# Fitting a nanobody to a Grh/CP2 DB domain

This site posed a mixed chemical problem: greasy side chains on a helix and nearby strands lay beside a loop rich in glutamine. A binder had to cover the nonpolar surface without stranding polar groups that would otherwise bond to water. The target was a Grh/CP2 DB domain-containing protein from jawed vertebrates (Gnathostomata), possibly just one domain of it. All structures and outcomes here are unverified predictions from a structural model.

Target sequence: MVRPRLTIYVCQESQQVRDPQHEHEDGDGSSGTFFVYHAVYLEELTAAELMEKLAQLFRVPAQQIQQIYKQGPTGIHVLVSDEMIQNFQDESCFVLDTMKAESNDSYHIILK

Starting nanobody: EVQLVESGGGLVQAGGSLRLSCVASGIISRISTMAWYRQPPGNERDWVATIWLDSTNYADSVKGRFTVSRDNAKNTLYLQMNSLEPEDTATYYCWDLWSEIWGQGTLVTVSS

Structure prediction before any mutation:
């Protein structure tokens, strides 16, 4: 088994169940939004490998993920290519989002 | 921390219907896969259905009879069970993939 050439962290925004009695006034990252991180280890550094590993993370068939996009600073979605993955910095963190694809039971993954 | 609470189980005659609910409290990711499992008396826990976003998958034994759905606004997962058979008798469990948390289970008994 080839050791990982790149590690990325993927996380998702989670909606914390609100209890107003226990929410603190200090909102600088401890309020209403919480991130759960998963490490994704990449060896081949291809879009196909990333799709496969994300499908495994969700435990869904790979065909339910159509494309992976990276969201840029202006909100533009850019297709994640093999070349882009090869230029990711090790231990980069991405917040995951989804967008419904054209096909009925498939989605695009958005790295933010 | 996440807590899952199932409800809606009970005694029902063969051919009848039940709807199970699973209410999540705490942090649940909107894009996490959730599932229903069941444990028949004296047997192992078996997979029943999975939902990821709007994509659903079912065990062959329940296809066409059971429908899983999710209401993200209420943090609730549902299992609509129709045309129940005595073989559907089991304790039904809700499960959230990313938190790896199980509910306590709700008992469904289908009488002939």
């Amino acid at each position: 088994m080839v050791r990982p050439r790149l590690t990325i962290y993927v996380c998702q925004e989670s909606q914390q169940v609100r209890d107003p009695q226990h929410e603190h006034e200090d909102g600088d990252g401890s309020s209403g939004t919480f991130f759960v991180y998963h490490a994704v280890y990449l060896e081949e550094l291809t879009a196909a490998e990333l799709m496969e590993k994300l499908a495994q993370l969700f435990r869904v068939p790979a065909q339910q993920i159509q494309q992976i996009y990276k969201q840029g600073p202006t909100g533009i979605h850019v297709l994640v290519s093999d070349e882009m993955i090869q230029n990711f910095q090790d231990e980069s963190c991405f917040v995951l989002d989804t967008m419904k694809a054209e096909s009925n039971d498939s989605y695009h993954i958005i790295l933010k | 921390e996440v807590q899952l609470v199932e409800s809606g189980g009970g005694l029902v005659q063969a051919g009848g219907s039940l709807r199970l609910s699973c209410v999540a409290s705490g942090i649940i990711s909107r894009i996490s896969t959730m599932a229903w499992y069941r444990q028949p008396p004296g047997n192992e826990r078996d997979w029943v259905a999975t939902i990821w976003l709007d994509s659903t998958n079912y065990a062959d034994s329940v296809k066409g009879r059971f429908t899983v759905s999710r209401d993200n606004a209420k943090n609730t997962l549902y299992l609509q069970m129709n045309s129940l058979e005595p073989e559907d008798t089991a304790t039904y469990y809700c499960w959230d993939l990313w938190s790896e948390i199980w509910g306590q289970g709700t008992l469904v008994t289908v009488s002939s």

Numbering runs sequentially along each chain, without an antibody scheme. Every substitution was in the nanobody, and each mutant was compared with the parent sequence, meaning the best design up to that point.

## The CDR1 and CDR2 contacts

The predicted consequence of S32I was weakened binding. Ser32, in CDR1, had only grazed the target's Gln12, and the mutant could not be placed reliably. A branched hydrocarbon may have been too bulky beside that polar loop residue.

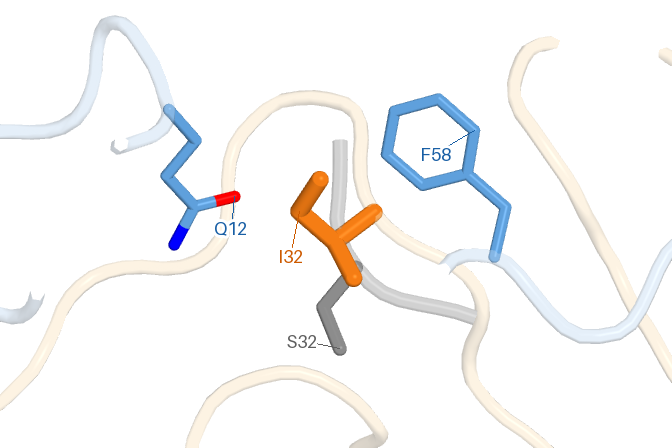
S32I near target Gln12 and Phe58, with the old side chain in gray, the new one in orange and target residues in blue. Only one of the repeated predictions is pictured each time, with dashes for its possible hydrogen bonds; the text goes by what most predictions agree on, which may be fewer bonds.

I looked at T33I next, and the predicted call was reduced binding. Thr33, also in CDR1, had hydrogen-bonded to the backbone of target Phe58. The mutant's pose was uncertain, but isoleucine keeps threonine's branching while lacking its hydroxyl, which suggested that the polar group mattered.

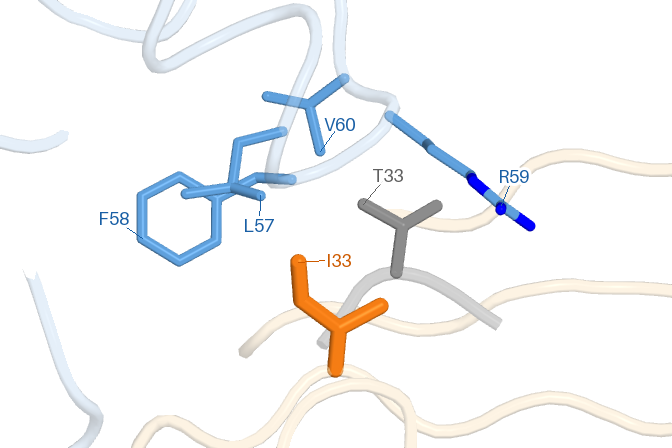
T33I beside target Leu57, Phe58, Arg59 and Val60.

The way I saw it, L53G was a predicted loss for binding. Leu53, in CDR2, had rested against target Thr98 and Tyr107. No dependable pose emerged, though glycine would presumably have left that surface uncovered and loosened the loop.

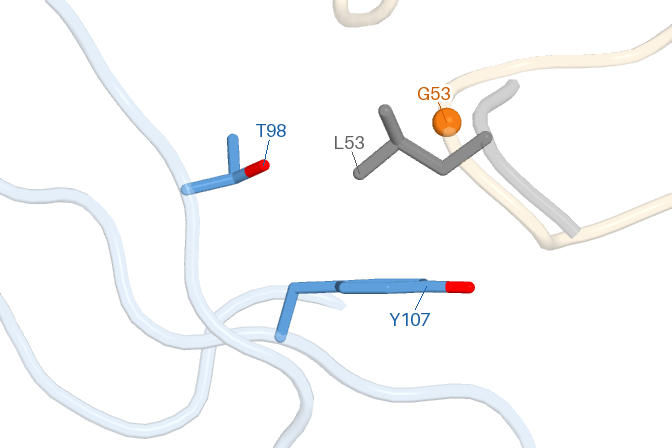
L53G overlaid on the parent's pose, with target Thr98 and Tyr107.

I'd have called S55A neutral for predicted binding. Ser55, in CDR2, had hydrogen-bonded to target Gln64, which alanine's methyl cannot do. That bond may have been worth little, although the mutant's uncertain placement left room for doubt. The parent sequence was retained.

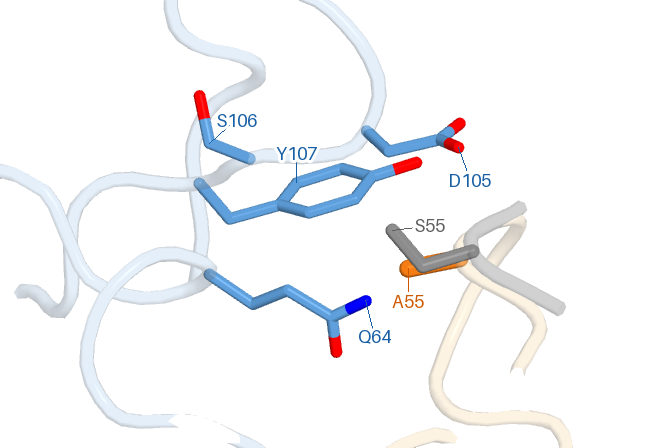
S55A near target Gln64, Asp105 and Tyr107.

With S32E in place, modelled binding was weaker than for the parent sequence. Serine's light touch on target Gln12 gave way to an unsettled pose. Since both a greasy and a charged replacement had lost ground, I suspected limited room.

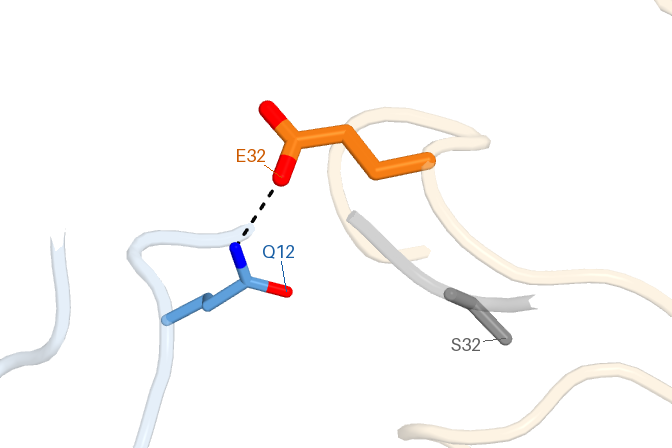
S32E next to target Gln12.

For W52F, the computed consequence was weakened binding. Trp52, in CDR2, had spanned the target's Phe58, Val60, Tyr107 and Ile109. The model could not position the mutant with confidence, but a single ring probably covered too little of this broad hydrophobic patch.

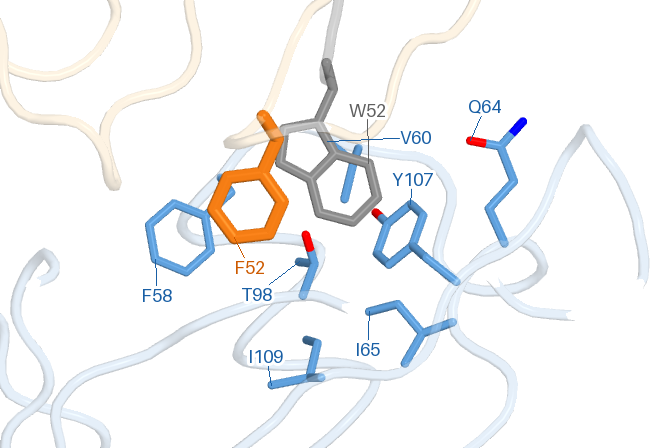
W52F among target Phe58, Val60, Tyr107 and Ile109.

When I looked at W52M, the prediction was reduced binding. Methionine offered a flexible chain where tryptophan had laid a flat double ring across the patch, and no trustworthy pose resulted. Hydrophobicity alone was apparently not enough.

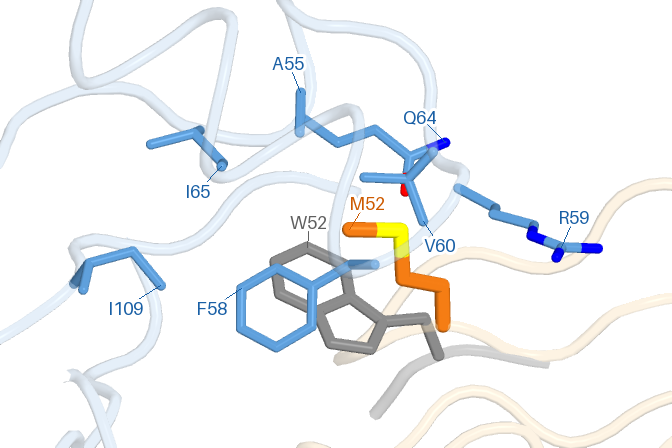
W52M superimposed on the parent's pose, near target Phe58, Val60 and Ile109.

## CDR3 and the surroundings of target Phe58

As I saw it, S99R was a non-event for predicted binding. Ser99, in CDR3, had no consistent contact, and arginine merely brushed target Gln12 and Val36, with no salt bridge. The binder's Ser55 gained a hydrogen bond to target Asp105, to no clear net benefit, and the substitution was not kept.

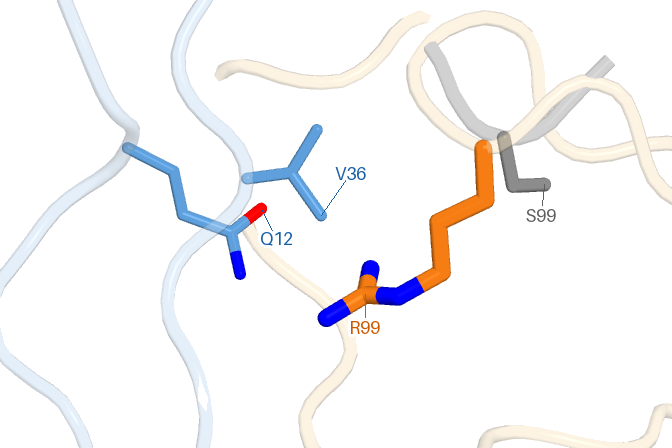
S99R near target Gln12 and Val36.

I'd have called T33Y a predicted loser for binding. Tyrosine has a hydroxyl, but at the far end of a large ring, probably out of position for threonine's bond to the target's Phe58 backbone. The mutant's placement was unreliable.

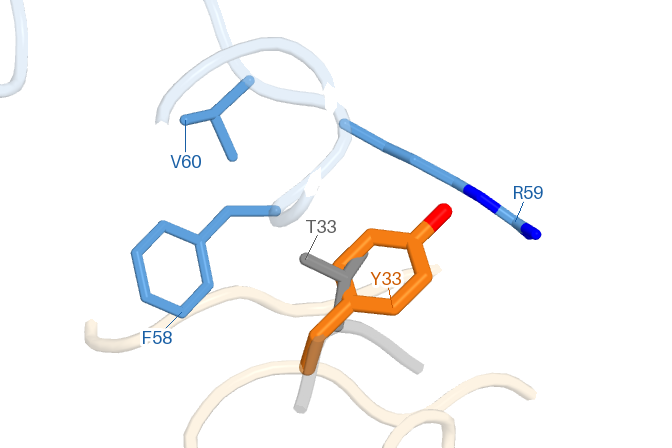
T33Y beside target Phe58, Arg59 and Val60.

With L97G in place, predicted binding was stronger than for the parent sequence. Leu97, in CDR3, had leaned on target Phe58 and Arg59, whereas glycine made no lasting contact. The neighboring Trp98, however, gained packing against target Val10 and Val36, plus a hydrogen bond to the Val36 backbone. Extra room or flexibility apparently let the tryptophan seat better. This mutant became the parent sequence.

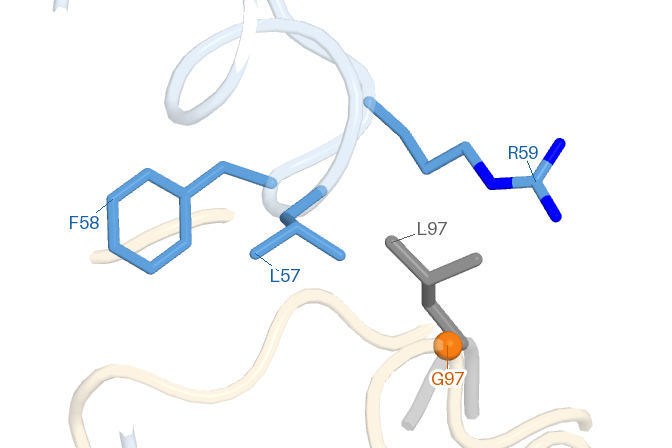
L97G near target Leu57, Phe58 and Arg59.

The modelled consequence of W52K was greatly weakened binding. In this parent, Trp52 lay against target Phe58, Val60, Gln64 and Tyr107. The mutant had no convincing pose; lysine likely gave up the broad ring surface while bringing a charge into a mostly nonpolar spot.

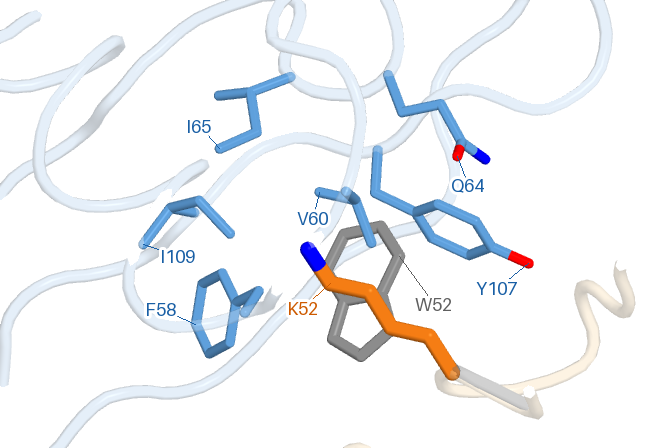
W52K laid onto the parent's pose, with target Phe58, Val60, Gln64 and Tyr107.

I then looked at T33M, where the predicted call was sharply reduced binding. Methionine is longer than threonine and has no hydroxyl to offer the target's Phe58 backbone. That was a plausible cause, though the complex could not be modelled confidently.

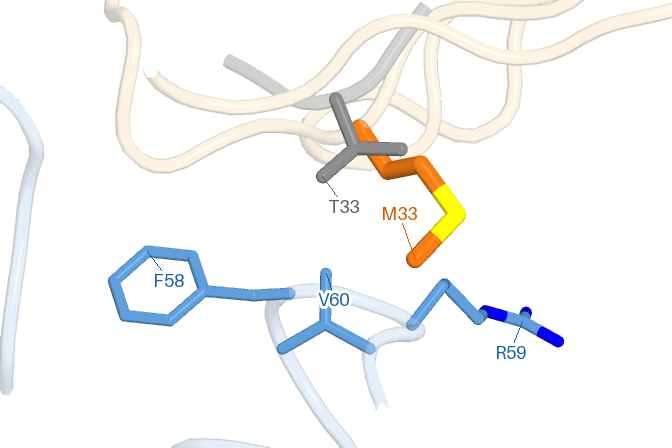
T33M overlaid on the parent's pose, beside target Phe58, Arg59 and Val60.

To my eye, L53V was a predicted gain for binding. Leucine had touched target Thr98 and Tyr107, while valine held only Tyr107. Meanwhile, the binder's Ile27 swapped a contact with target Gln15 for one with target Thr33. These shifts did not explain the gain, but alongside the glycine result they suggested that a compact hydrophobic group suited position 53. Val53 joined Gly97 in the parent sequence.

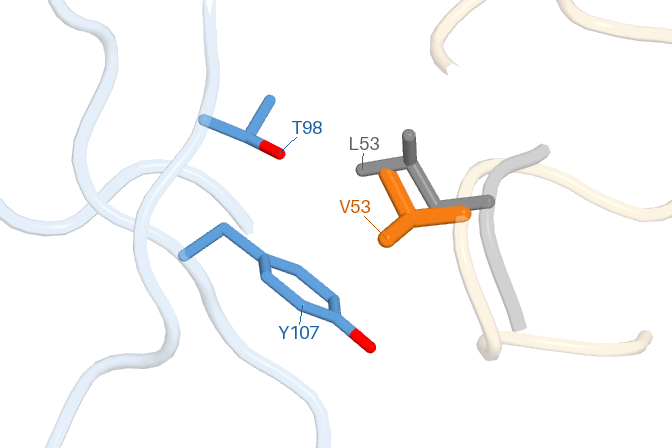
L53V against target Thr98 and Tyr107.

I'd have called G97Y a loser for computed binding. Glycine had only skimmed target Arg59; tyrosine packed against it, but the binder's Trp95 lost its own contact with that arginine. As with leucine, bulk here seemed to come at a neighbor's expense.

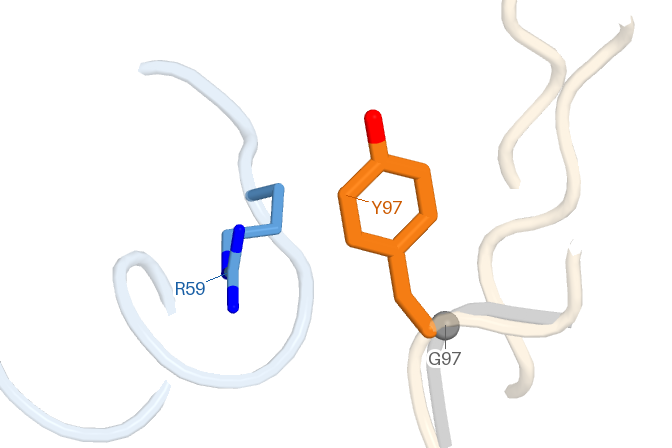
G97Y next to target Arg59.

## The target's polar loop and the Phe58 backbone

With S29G in place, binding was predicted to be stronger than for the parent sequence. Ser29, in CDR1, had packed against target Gln12, while glycine lightly touched target Gln12 through Gln15 and Phe34. The binder's Ile28 and Arg30 gained backbone-to-backbone hydrogen bonds with target Gln15 and Glu13, respectively, and the Arg30 backbone also bonded to target Gln12. The binder's Ile27 let go of target Thr33. Glycine probably allowed the two loops to lie closer and pair their main chains, and it was carried forward.

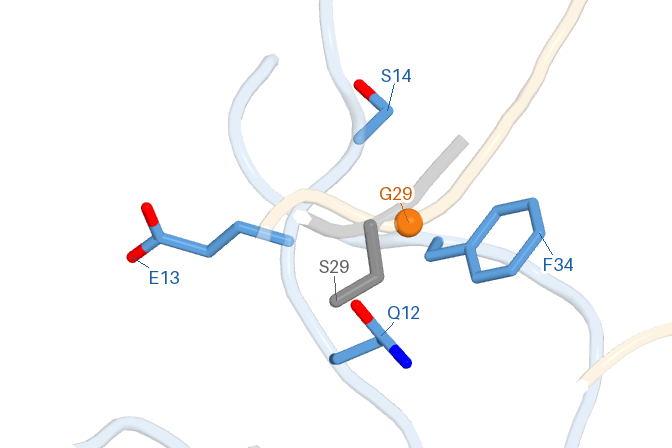
S29G alongside target Gln12, Glu13, Ser14 and Phe34.

The predicted consequence of S99P was much weaker binding. Serine had grazed target Phe34 and Val36, and proline grazed target Gln15 instead. The binder's Trp52 picked up target Gln64, but the backbone bonds just gained by Ile28 and Arg30 disappeared. Since arginine had been tolerated here, I suspected that proline's rigid backbone disturbed CDR3 and, through it, CDR1.

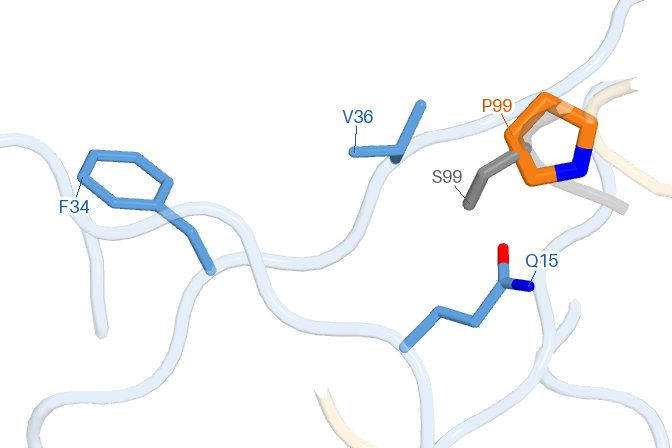
S99P near target Gln15, Phe34 and Val36.

I looked at T33D, and the model's call was strongly reduced binding. Thr33 now both packed on target Phe58 and bonded to its backbone, whereas the mutant found no reliable pose. Charged aspartate cannot donate a hydrogen bond, and was probably costly to bury beside an aromatic ring.

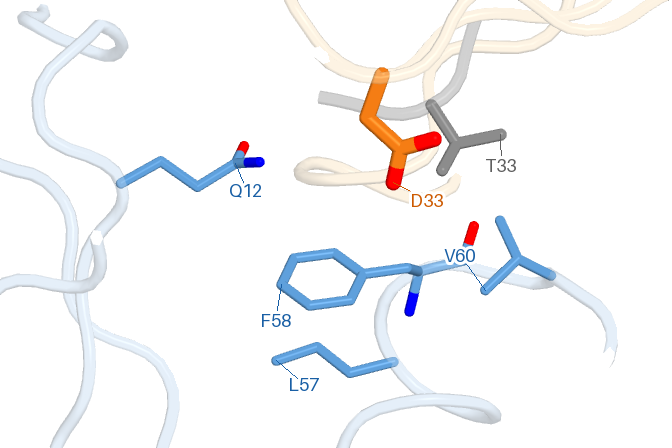
T33D among target Gln12, Leu57, Phe58 and Val60.

The way I saw it, T33A was a large predicted loss for binding. Alanine gave up threonine's hydrogen bond and packing, making only glancing contact with target Phe58 and Arg59. The binder's Trp52 gained target Gln64, but its Trp98 lost target Phe34 and its framework Asn72 lost target Gln15. Alanine was unlikely to clash, so the missing hydroxyl and close fit seemed the better explanation.

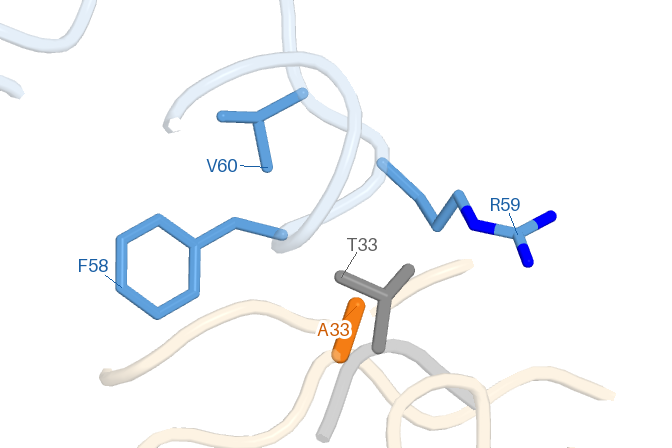
T33A beside target Phe58, Arg59 and Val60.

## The interface as a whole

The best design combined L97G, L53V and S29G. Its predicted binding was far better than the starting nanobody's, with moderate confidence in the modelled interface.

Final nanobody: EVQLVESGGGLVQAGGSLRLSCVASGIIGRISTMAWYRQPPGNERDWVATIWVDSTNYADSVKGRFTVSRDNAKNTLYLQMNSLEPEDTATYYCWDGWSEIWGQGTLVTVSS

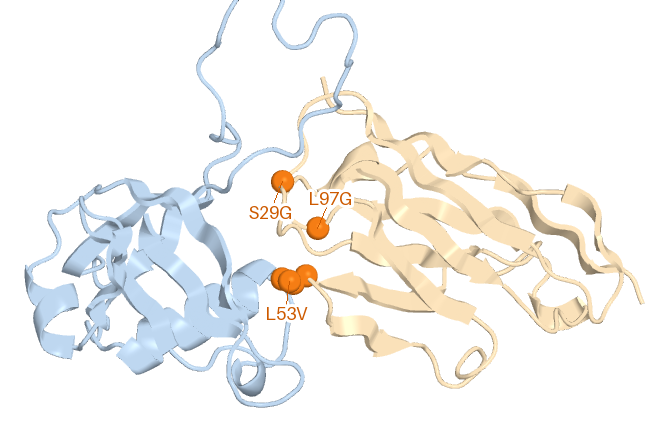
The whole final complex, with the target in pale blue, the binder in pale orange and the side chains changed from the start as orange spheres.

The predictions favored a hydrophobic core around target Phe58. The binder's Trp52 covered the patch running from there to target Ile109, with Val53 beside it on target Thr98 and Tyr107. Its Ile31 and Trp98, neither of them varied, also packed on Phe58, with Trp98 reaching target Val10, Val36 and His38. Position 33 preferred threonine, whose short, hydroxyl-bearing side chain reached the Phe58 backbone.

Along the polar loop, the model favored a small serine at binder position 32, which ended up hydrogen-bonded to target Gln12. Glycines at 29 and 97 apparently let their neighbors make better contacts. Untested salt bridges linked the binder's Arg30 to target Glu13 and Asp97, and its Glu100 to target Arg59.

The changes to avoid, going by these predictions, were a smaller or charged residue at binder position 52, bulk at 32 or 97, glycine at 53, proline at 99, and giving up Thr33.